# Side-chain swaps in a minibinder against a DUF695 protein

The starting design was an 87-residue minibinder that laid two helices against its target, a DUF695 domain-containing protein from Paenibacillaceae, of which the sequence here may be one domain.

Target: MSDQWKVYLSKSKTLIRVDVGIIEDVPINDAVTLLEVNIKSRSFFSKKLDNELVGKVEDEIDSHLTDLDFVVGAITYADSKSFYYYTKQKDLLFNMLNKVLSKYKKLKCVISIGDDPNWQFYLENLYPDDLKSN

Starting design: NQDVELNFRPPANGIATTKGLLSTYPFQLSELDLTDETLLKVAAVLNKAADEFKAKFGAKGVSVDDPEFKALVKKTDKELIEIIRAQ

This is the structural model for those sequences.
């Protein structure tokens, strides 16, 4: 399992955390489904996201992942955080994510799913441009 | 804004990893009004901390109670706070 984590500031001024080595461990066209988990505060009075609570969410998700699931990165916005996963088992991962996220009543969590067999989102939106080989 | 406190959040399983080290700081930093220049310096400090972590502990990680890990966190916190206060 890759462990080449980097953090950088995107052109849109968000902090991105990405594993820059993970694509070498997973053949393209093998884990073809991208899932995004976007987490916001559910509070009507404060948009401030509870750092400890989101960390617990990330930890709980990580504890249920299998070797068919790949944690590739995260984007930190002012009022939300998105986590990104590629998977060979989209229905199982989606169901697990729903079970975990339903426990956190103070958070508004949205799962988005898409086909991305070439890992285009990872390469274009998560991977730092200055590390790309030309 | 010069009132800055940063705290590494220990994971539930008590094992620090490079991913875990890099996960905790961006949220705390997103609460601050940081300039682009400061954010670039923050990213450099965090990547240095990740490199030091990998060199000392490898991919398997280390107990959050490990004294060398605690020293790394304290050093990283100090470097981040200095950058933020200087903006």
């Amino acid at each position: 399992m890759s462990d080449q984590w980097k953090v950088y500031l995107s052109k849109s001024k968000t902090l991105i955390r990405v594993d820059v080595g993970i694509i070498e461990d997973v053949p393209i066209n093998d884990a073809v489904t991208l899932l995004e988990v976007n987490i916001k505060s559910r509070s009507f009075f404060s948009k401030k996201l509870d750092n400890e609570l989101v960390g617990k969410v990330e930890d709980e998700i990580d504890s249920h992942l299998t070797d068919l699931d790949f944690v590739v990165g995260a984007i930190t916005y002012a009022d939300s955080k998105s986590f990104y996963y590629y998977t060979k088992q989209k229905d199982l991962l989606f169901n697990m994510l729903n079970k975990v996220l339903s426990k956190y009543k103070k958070l508004k969590c949205v799962i988005s799913i898409g086909d991305d067999p070439n890992w285009q989102f990872y390469l274009e939106n998560l991977y730092p441009d200055d590390l790309k080989s030309n | 804004n010069q009132d800055v406190e940063l705290n590494f959040r220990p994971p539930a399983n008590g094992i620090a990893t490079t991913k875990g080290l890099l996960s905790t700081y961006p949220f705390q930093l997103s609460e601050l009004d940081l300039t682009d220049e400061t954010l670039l310096k923050v990213a450099a400090v965090l990547n240095k901390a990740a490199d030091e972590f990998k060199a000392k502990f490898g991919a398997k990680g280390v107990s959050v109670d490990d004294p060398e890990f605690k020293a790394l966190v304290k050093k990283t916190d100090k470097e981040l706070i200095e950058i933020i206060r200087a903006q």

Binder helix 1 covered target strand residues W5, V7, L15 and R17 and reached the helical residues N51, E58 and D62. Helix 2 ran alongside target K6, V7, L9 and K13, while binder loops met target D3 and D59. Every structure and binding outcome here was computed, and none was measured.

## Round 1

The binder swaps K19S, F27Y, D36E and D51F gave a poorer predicted binder. In helix 1, S19 hydrogen-bonded to target R17 but lost the lysine's salt bridges to E58 and D62. In helix 2, F51 gave up the bridge to target K6. These lost charge pairs probably outweighed Y27's new bond to the target's L49 backbone.

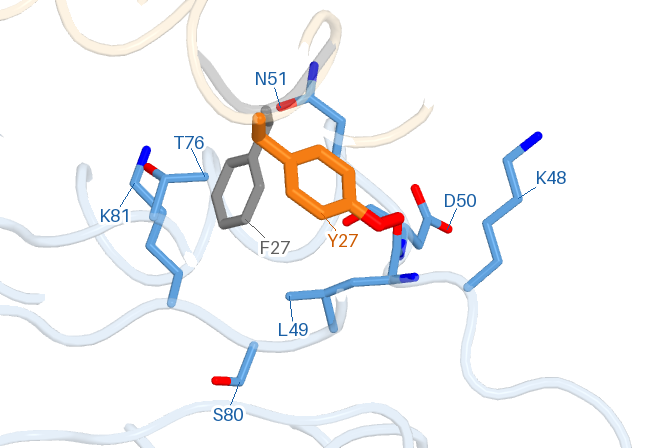
F27Y near target L49, N51 and K81, with the old side chain gray, the new one orange and target residues blue. The close-ups each come from a single predicted structure, whose polar contacts are dashed; some don't hold up in repeat predictions, and the text doesn't count them.

## Round 2

With L21F, E31D, V42L and K60E, the modelled interaction got weaker. Of these positions, only 31, in helix 1, had steady target contact. The shorter aspartate still touched target K48 but lost the hydrogen bond to N51, a possible cause, though indirect effects of the other swaps could not be excluded.

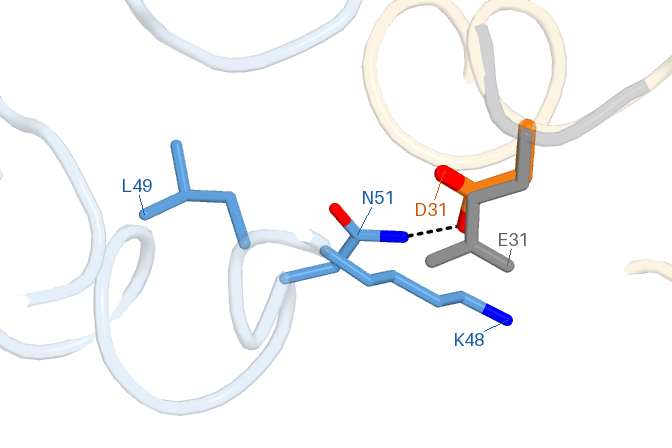
E31D beside target K48, L49 and N51.

## Round 3

A variant carrying K19A, F27L, D36S and L39V was expected to be a much weaker binder. A19 and S36 could not sustain the salt bridges to target E58, D62 and K13. The smaller L27 lost target K81, and V39 in helix 2 lost L15. Removing charge pairing and nonpolar cover together probably explained the drop.

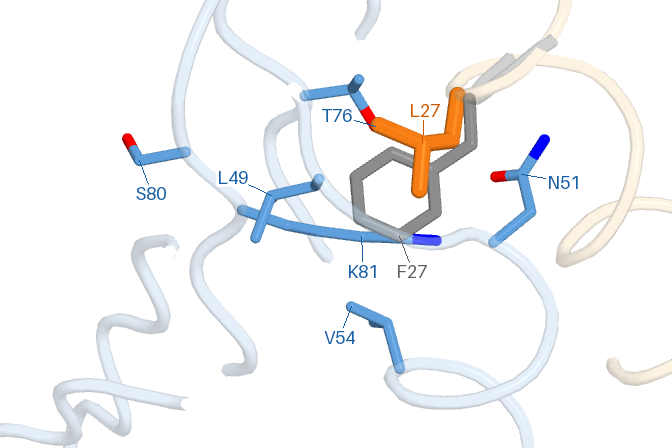
F27L among target L49, N51, V54 and K81.

## Round 4

K19Q, S23E, D36E and K54Y made a far poorer predicted binder. Neutral Q19 offered target E58 only a hydrogen bond. E23 paired with target R17 and K81, but brought negative charge close to E58, a likely penalty. Y54, in helix 2, lost the bond to the target's D3 backbone.

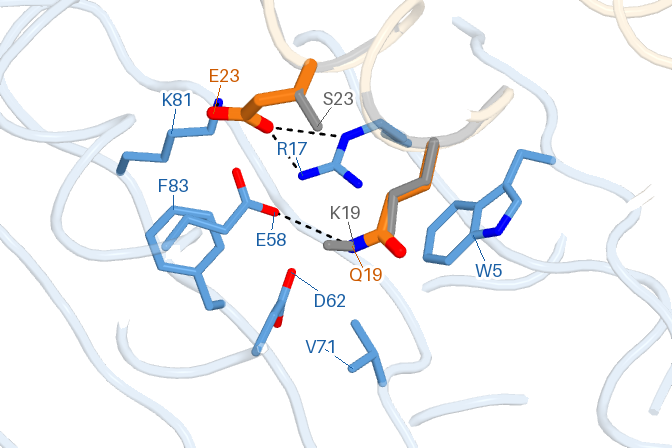
K19Q and S23E near target R17, E58, D62 and K81.

## Round 5

After Q2K, F27N and K54S, the modelled interaction was weaker. N27 exchanged the ring's nonpolar contacts with target L49 and V54 for hydrogen bonds to N51 and K81. S54 added a bond to target D3, K2 had no steady partner, and binder L39 lost target L15. No single swap could be blamed.

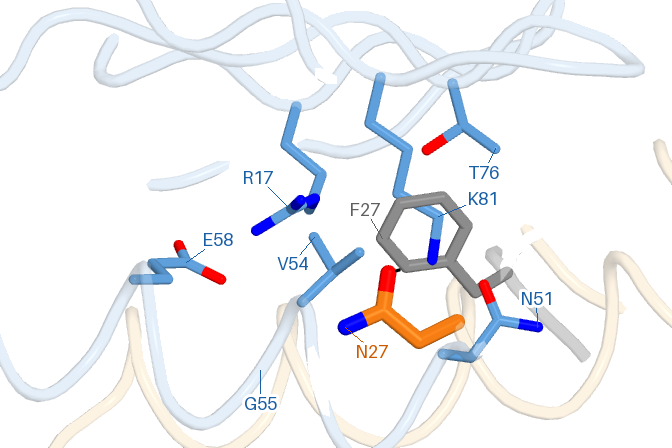
F27N near target N51, V54 and K81.

## Round 6

S23T, E31D, D36N and N47F produced a much poorer predicted binder, which could not be placed reliably. Each position had made polar contacts, including binder N47's bond from helix 2 to the target's V7 backbone. Phenylalanine cannot supply that bond, and neutral N36 cannot form a salt bridge with target K13, so both may have contributed.

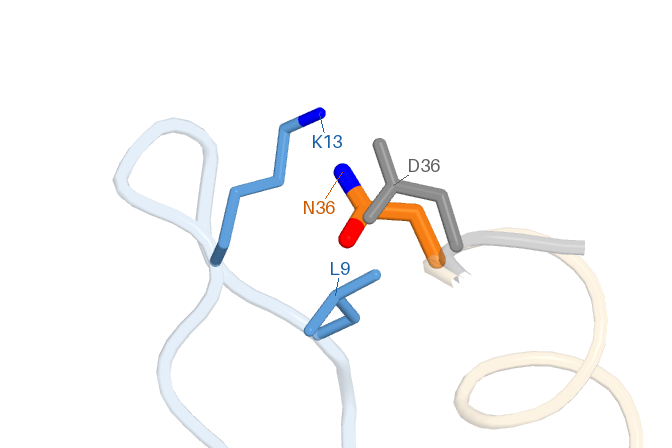
D36N near target L9 and K13, with the variant laid onto the earlier design's pose.

## Round 7

The modelled interaction became far weaker with R9S, T18Y and F27I, and the binder's position was uncertain. Loop residue R9 had paired with target D59, T18 in helix 1 had bonded to D3, and F27 had covered L49 and V54. Lost charge or poorly fitting shapes were plausible but untested causes.

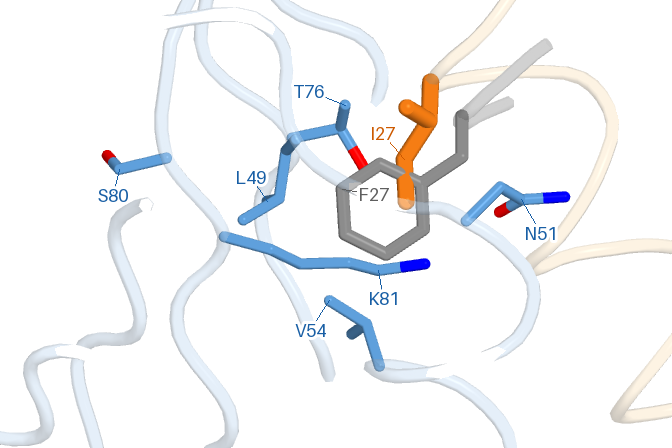
F27I near target L49, N51, V54 and K81.

## Round 8

R9Y, L22I and S30T left predicted binding about unchanged, and were not kept. Y9 rested against target N51 and E52 without the D59 salt bridge, suggesting that this bridge was dispensable. In helix 1, I22 kept nonpolar contact with target W5 and V7, while T30 only grazed the surface.

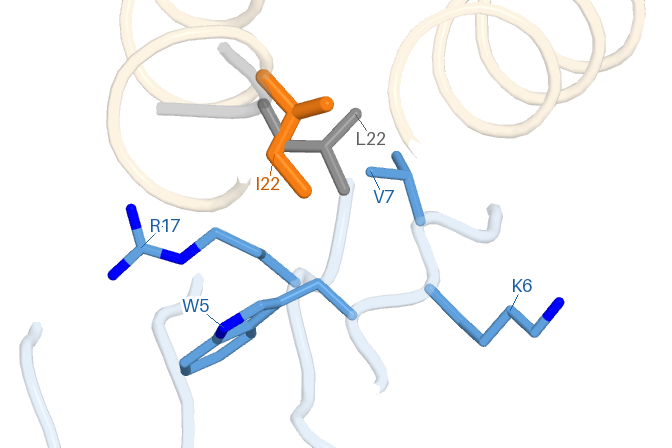
L22I beside target W5, K6, V7 and R17.

## Round 9

Combining F27L, Q28N and A43S gave a poorer predicted binder. N28 gained a hydrogen bond to target N51, but L27 lost L49. In helix 2, A43 had sat against target V7, which serine merely brushed; a hydroxyl probably suited this nonpolar spot less well.

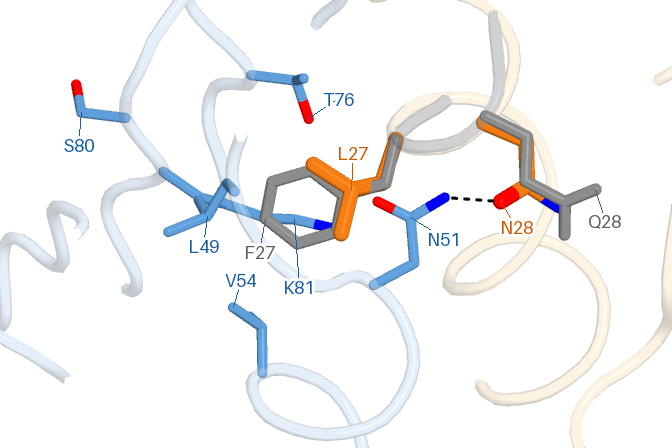
F27L and Q28N near target L49, N51 and V54.

## Round 10

K19T, F27Y and D36Q were expected to yield a weaker binder. Y27 reached target F83 and bonded to E58, but neutral T19 and Q36 lost their predecessors' salt bridges. Binder S23 also lost its bonds to target R17 and E58. Damage to this polar network was the likely cost.

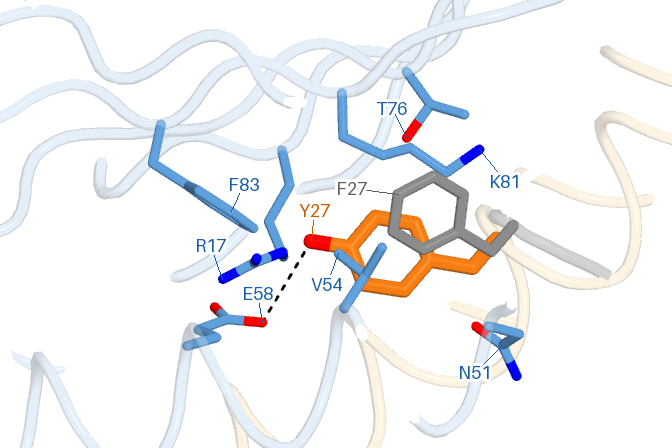
F27Y near target E58, K81 and F83.

## Round 11

T18Y, K19L, S23P and K54D made the modelled interaction much weaker, leaving no dependable placement. All replaced polar contacts with the target. Leucine cannot pair with target E58 or D62, proline can disrupt a helix, and D54 might have been repelled by target D3.

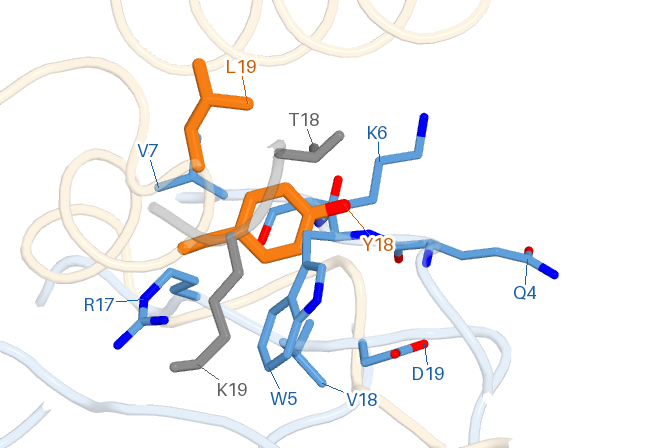
K19L and T18Y near target W5 and R17, with the variant laid onto the earlier design's pose.

## Round 12

A12E, P26L and F27N gave a far better predicted binder, which replaced the starting design as the running best. Where P26 had touched only target L15, leucine also covered V7 and R17, and may have regularised helix 1. N27 bonded to target K81, while loop residue E12 had no steady partner. Since F27N had also appeared in a poorer variant, L26 was the likeliest contributor, though it was not tested alone.

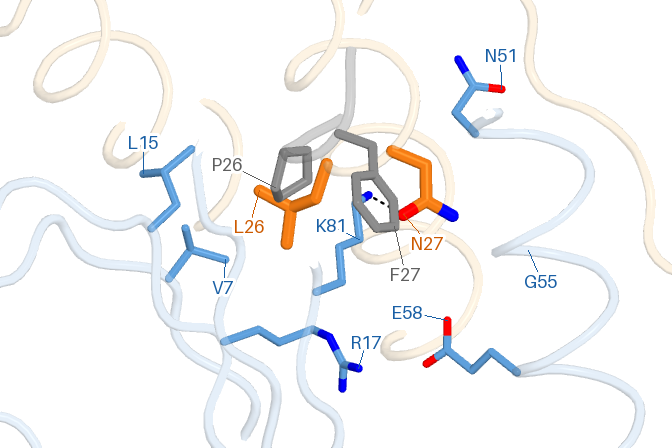
F27N and P26L near target V7, L15, R17 and K81.

## Round 13

With N7H, N13S and K54S, the modelled interaction stayed about the same, so the running best stood. Neither loop position held the target steadily, before or after. S54 kept the lysine's bond to the target's D3 backbone and added another to that residue, without evident net benefit.

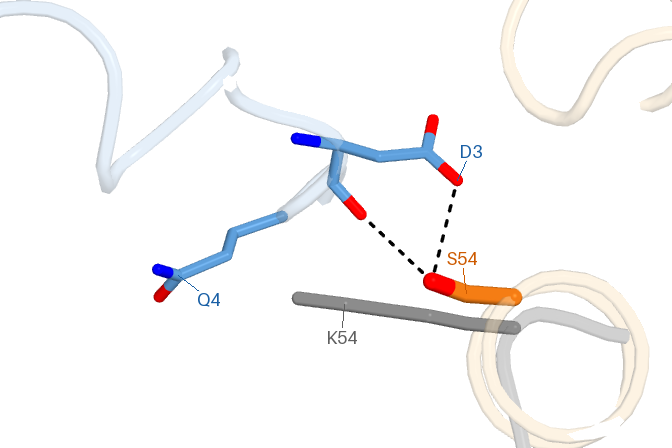
K54S beside target D3 and Q4.

## Round 14

The variant with T24S, L40I, F53H and K54S was expected to be a stronger binder and became the running best. S54 again bonded to target D3, S24 and H53 had no steady contacts, and I40 largely withdrew from target L9. Binder D36 gained contact with that L9, and binder A59 with target M1. Subtle repositioning may have helped, but the contacts did not clearly explain the gain.

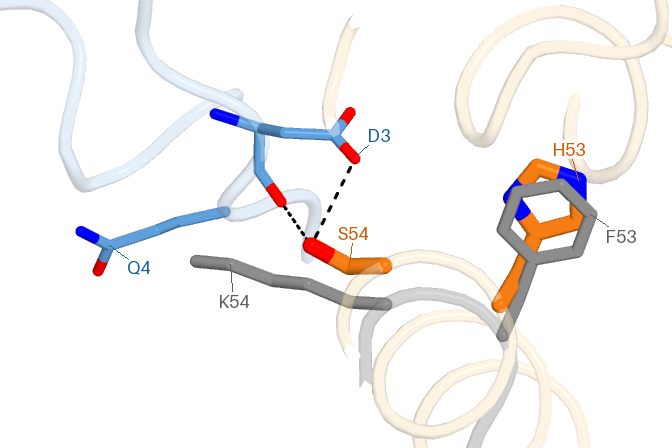
K54S and F53H near target D3 and Q4.

## Round 15

R9D, S30N, N47W and A59N resulted in a far poorer predicted binder with no trustworthy pose. D9 put an acid where arginine had touched target E52, inviting repulsion. Bulky W47 replaced the asparagine bonded to the target's V7 backbone and may not have fitted.

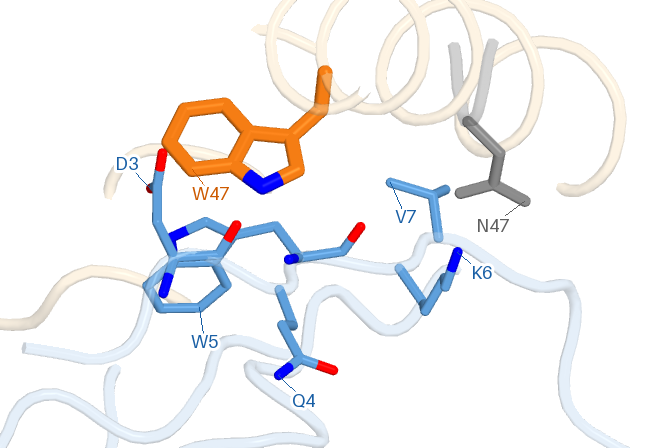
N47W near target K6 and V7, with the variant laid onto the earlier design's pose.

## Round 16

The modelled interaction weakened with T18G, K19S and N27D. G18 lost the hydrogen bond to target D3 and most contact with W5, while S19 again forfeited the bridges to E58 and D62. D27 formed a salt bridge with target K81, apparently too little to compensate.

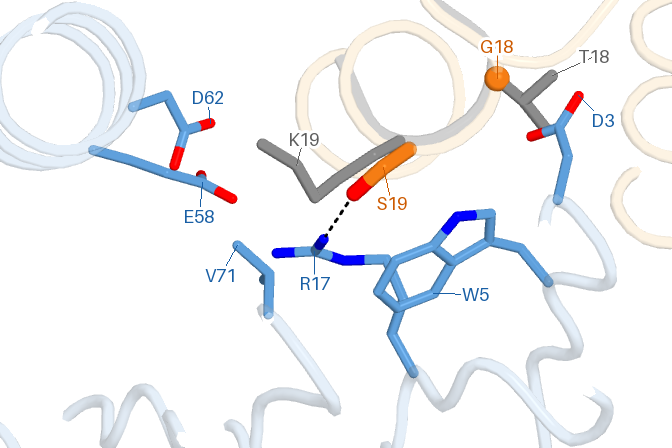
K19S and T18G near target D3, W5, E58 and D62.

## Round 17

E12L, T18V, L39I and A59Q led to a much poorer predicted binder. V18 matched threonine's shape but lacked the hydroxyl that had bonded to target D3. I39 lost target L15, and binder S54 lost its bond to the D3 backbone. These losses probably outweighed Q59's new bond to the target's M1 backbone.

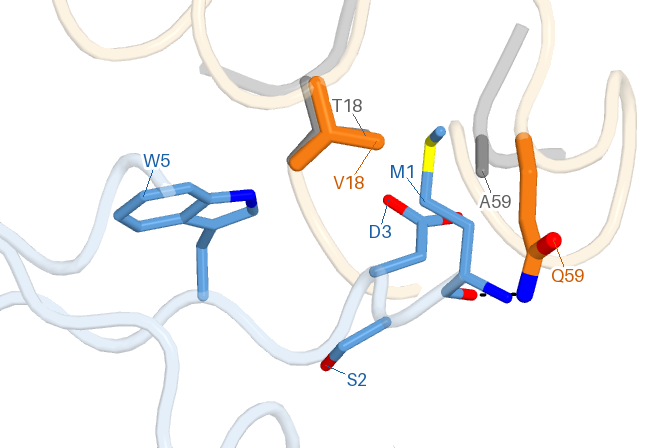
A59Q and T18V near target M1, D3 and W5.

## Round 18

With T18R, A43F and N47D, the design was expected to be a far weaker binder, and its placement was unresolved. Large side chains replaced small ones facing target W5 and V7, suggesting crowding. Aspartate also lacks the amide donor with which binder N47 may have held the target's V7 backbone.

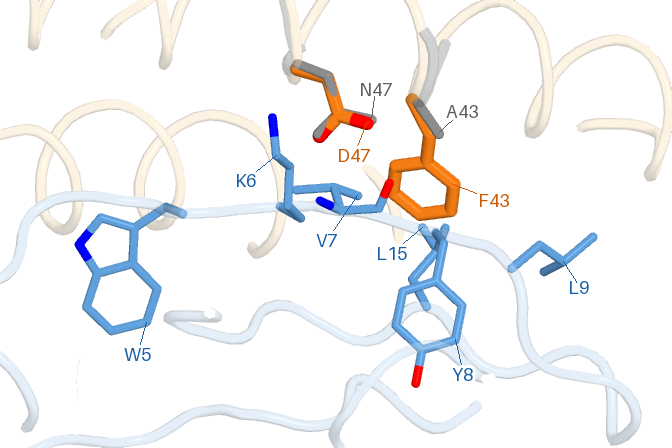
A43F and N47D near target V7, with the variant laid onto the earlier design's pose.

## Round 19

L26Y, E31H, D36F and A50G made the modelled interaction much weaker. Y26 bonded to the target backbone at L15 and A74 to T76, yet it and binder L22 both lost target V7. H31 kept the bond to target N51, but F36 lost the K13 salt bridge, and G50 may have loosened helix 2. The added bonds apparently did not offset these changes.

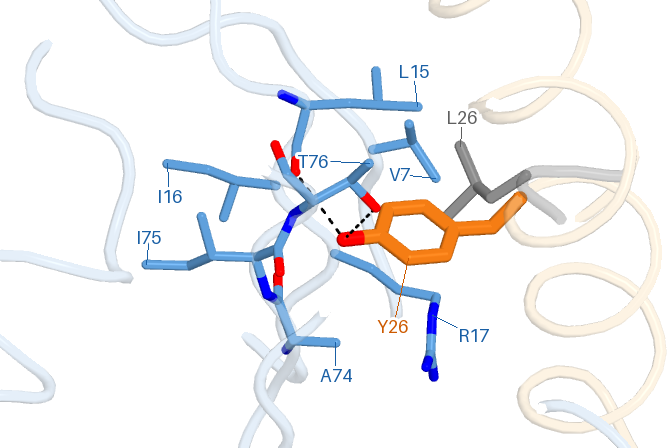
L26Y among target V7, L15, R17 and T76.

## The final design and the target's preferences

The best design came from round 14 and carried A12E, T24S, P26L, F27N, L40I, F53H and K54S. It was a far better predicted binder than the start, with a confidently modelled interface.

Final design: NQDVELNFRPPENGIATTKGLLSSYLNQLSELDLTDETLIKVAAVLNKAADEHSAKFGAKGVSVDDPEFKALVKKTDKELIEIIRAQ

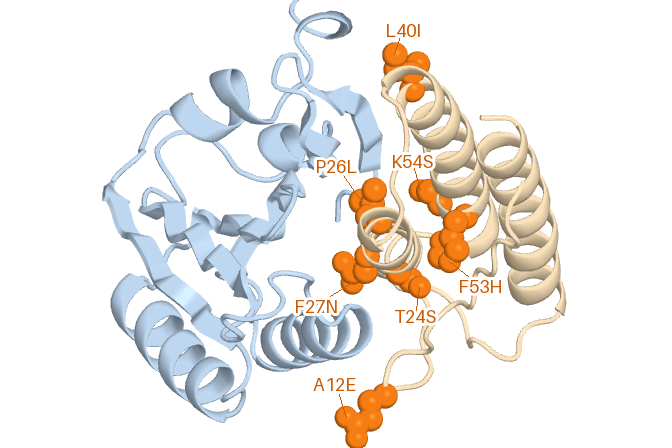
The final complex, with the target pale blue, the binder pale orange and side chains that differ from the start as orange spheres.

Because swaps came in groups, preferences at single positions remained inferences. The predictions favored nonpolar cover over target W5, V7, L9 and L15, supplied by leucines at binder positions 22, 26, 39 and 46 and a small alanine at 43. Isoleucine appeared tolerable at 22.

Around that core, they favored lysine at binder position 19 for target E58 and D62, and acids at 36 and 51 for target K13 and K6. Hydrogen bonds came from small hydroxyl side chains at 18 and 54 to target D3 and at 23 to R17 and E58. Binder N27 bonded to target K81, E31 to N51, and N47 to the V7 backbone.

Every variant that replaced binder T18, K19 or N47 was a poorer predicted binder. The predictions also argued against bulk at binder positions 18, 43 and 47, acids facing the target's acidic residues, and trading nonpolar cover of target V7 or L15 for extra hydrogen bonds.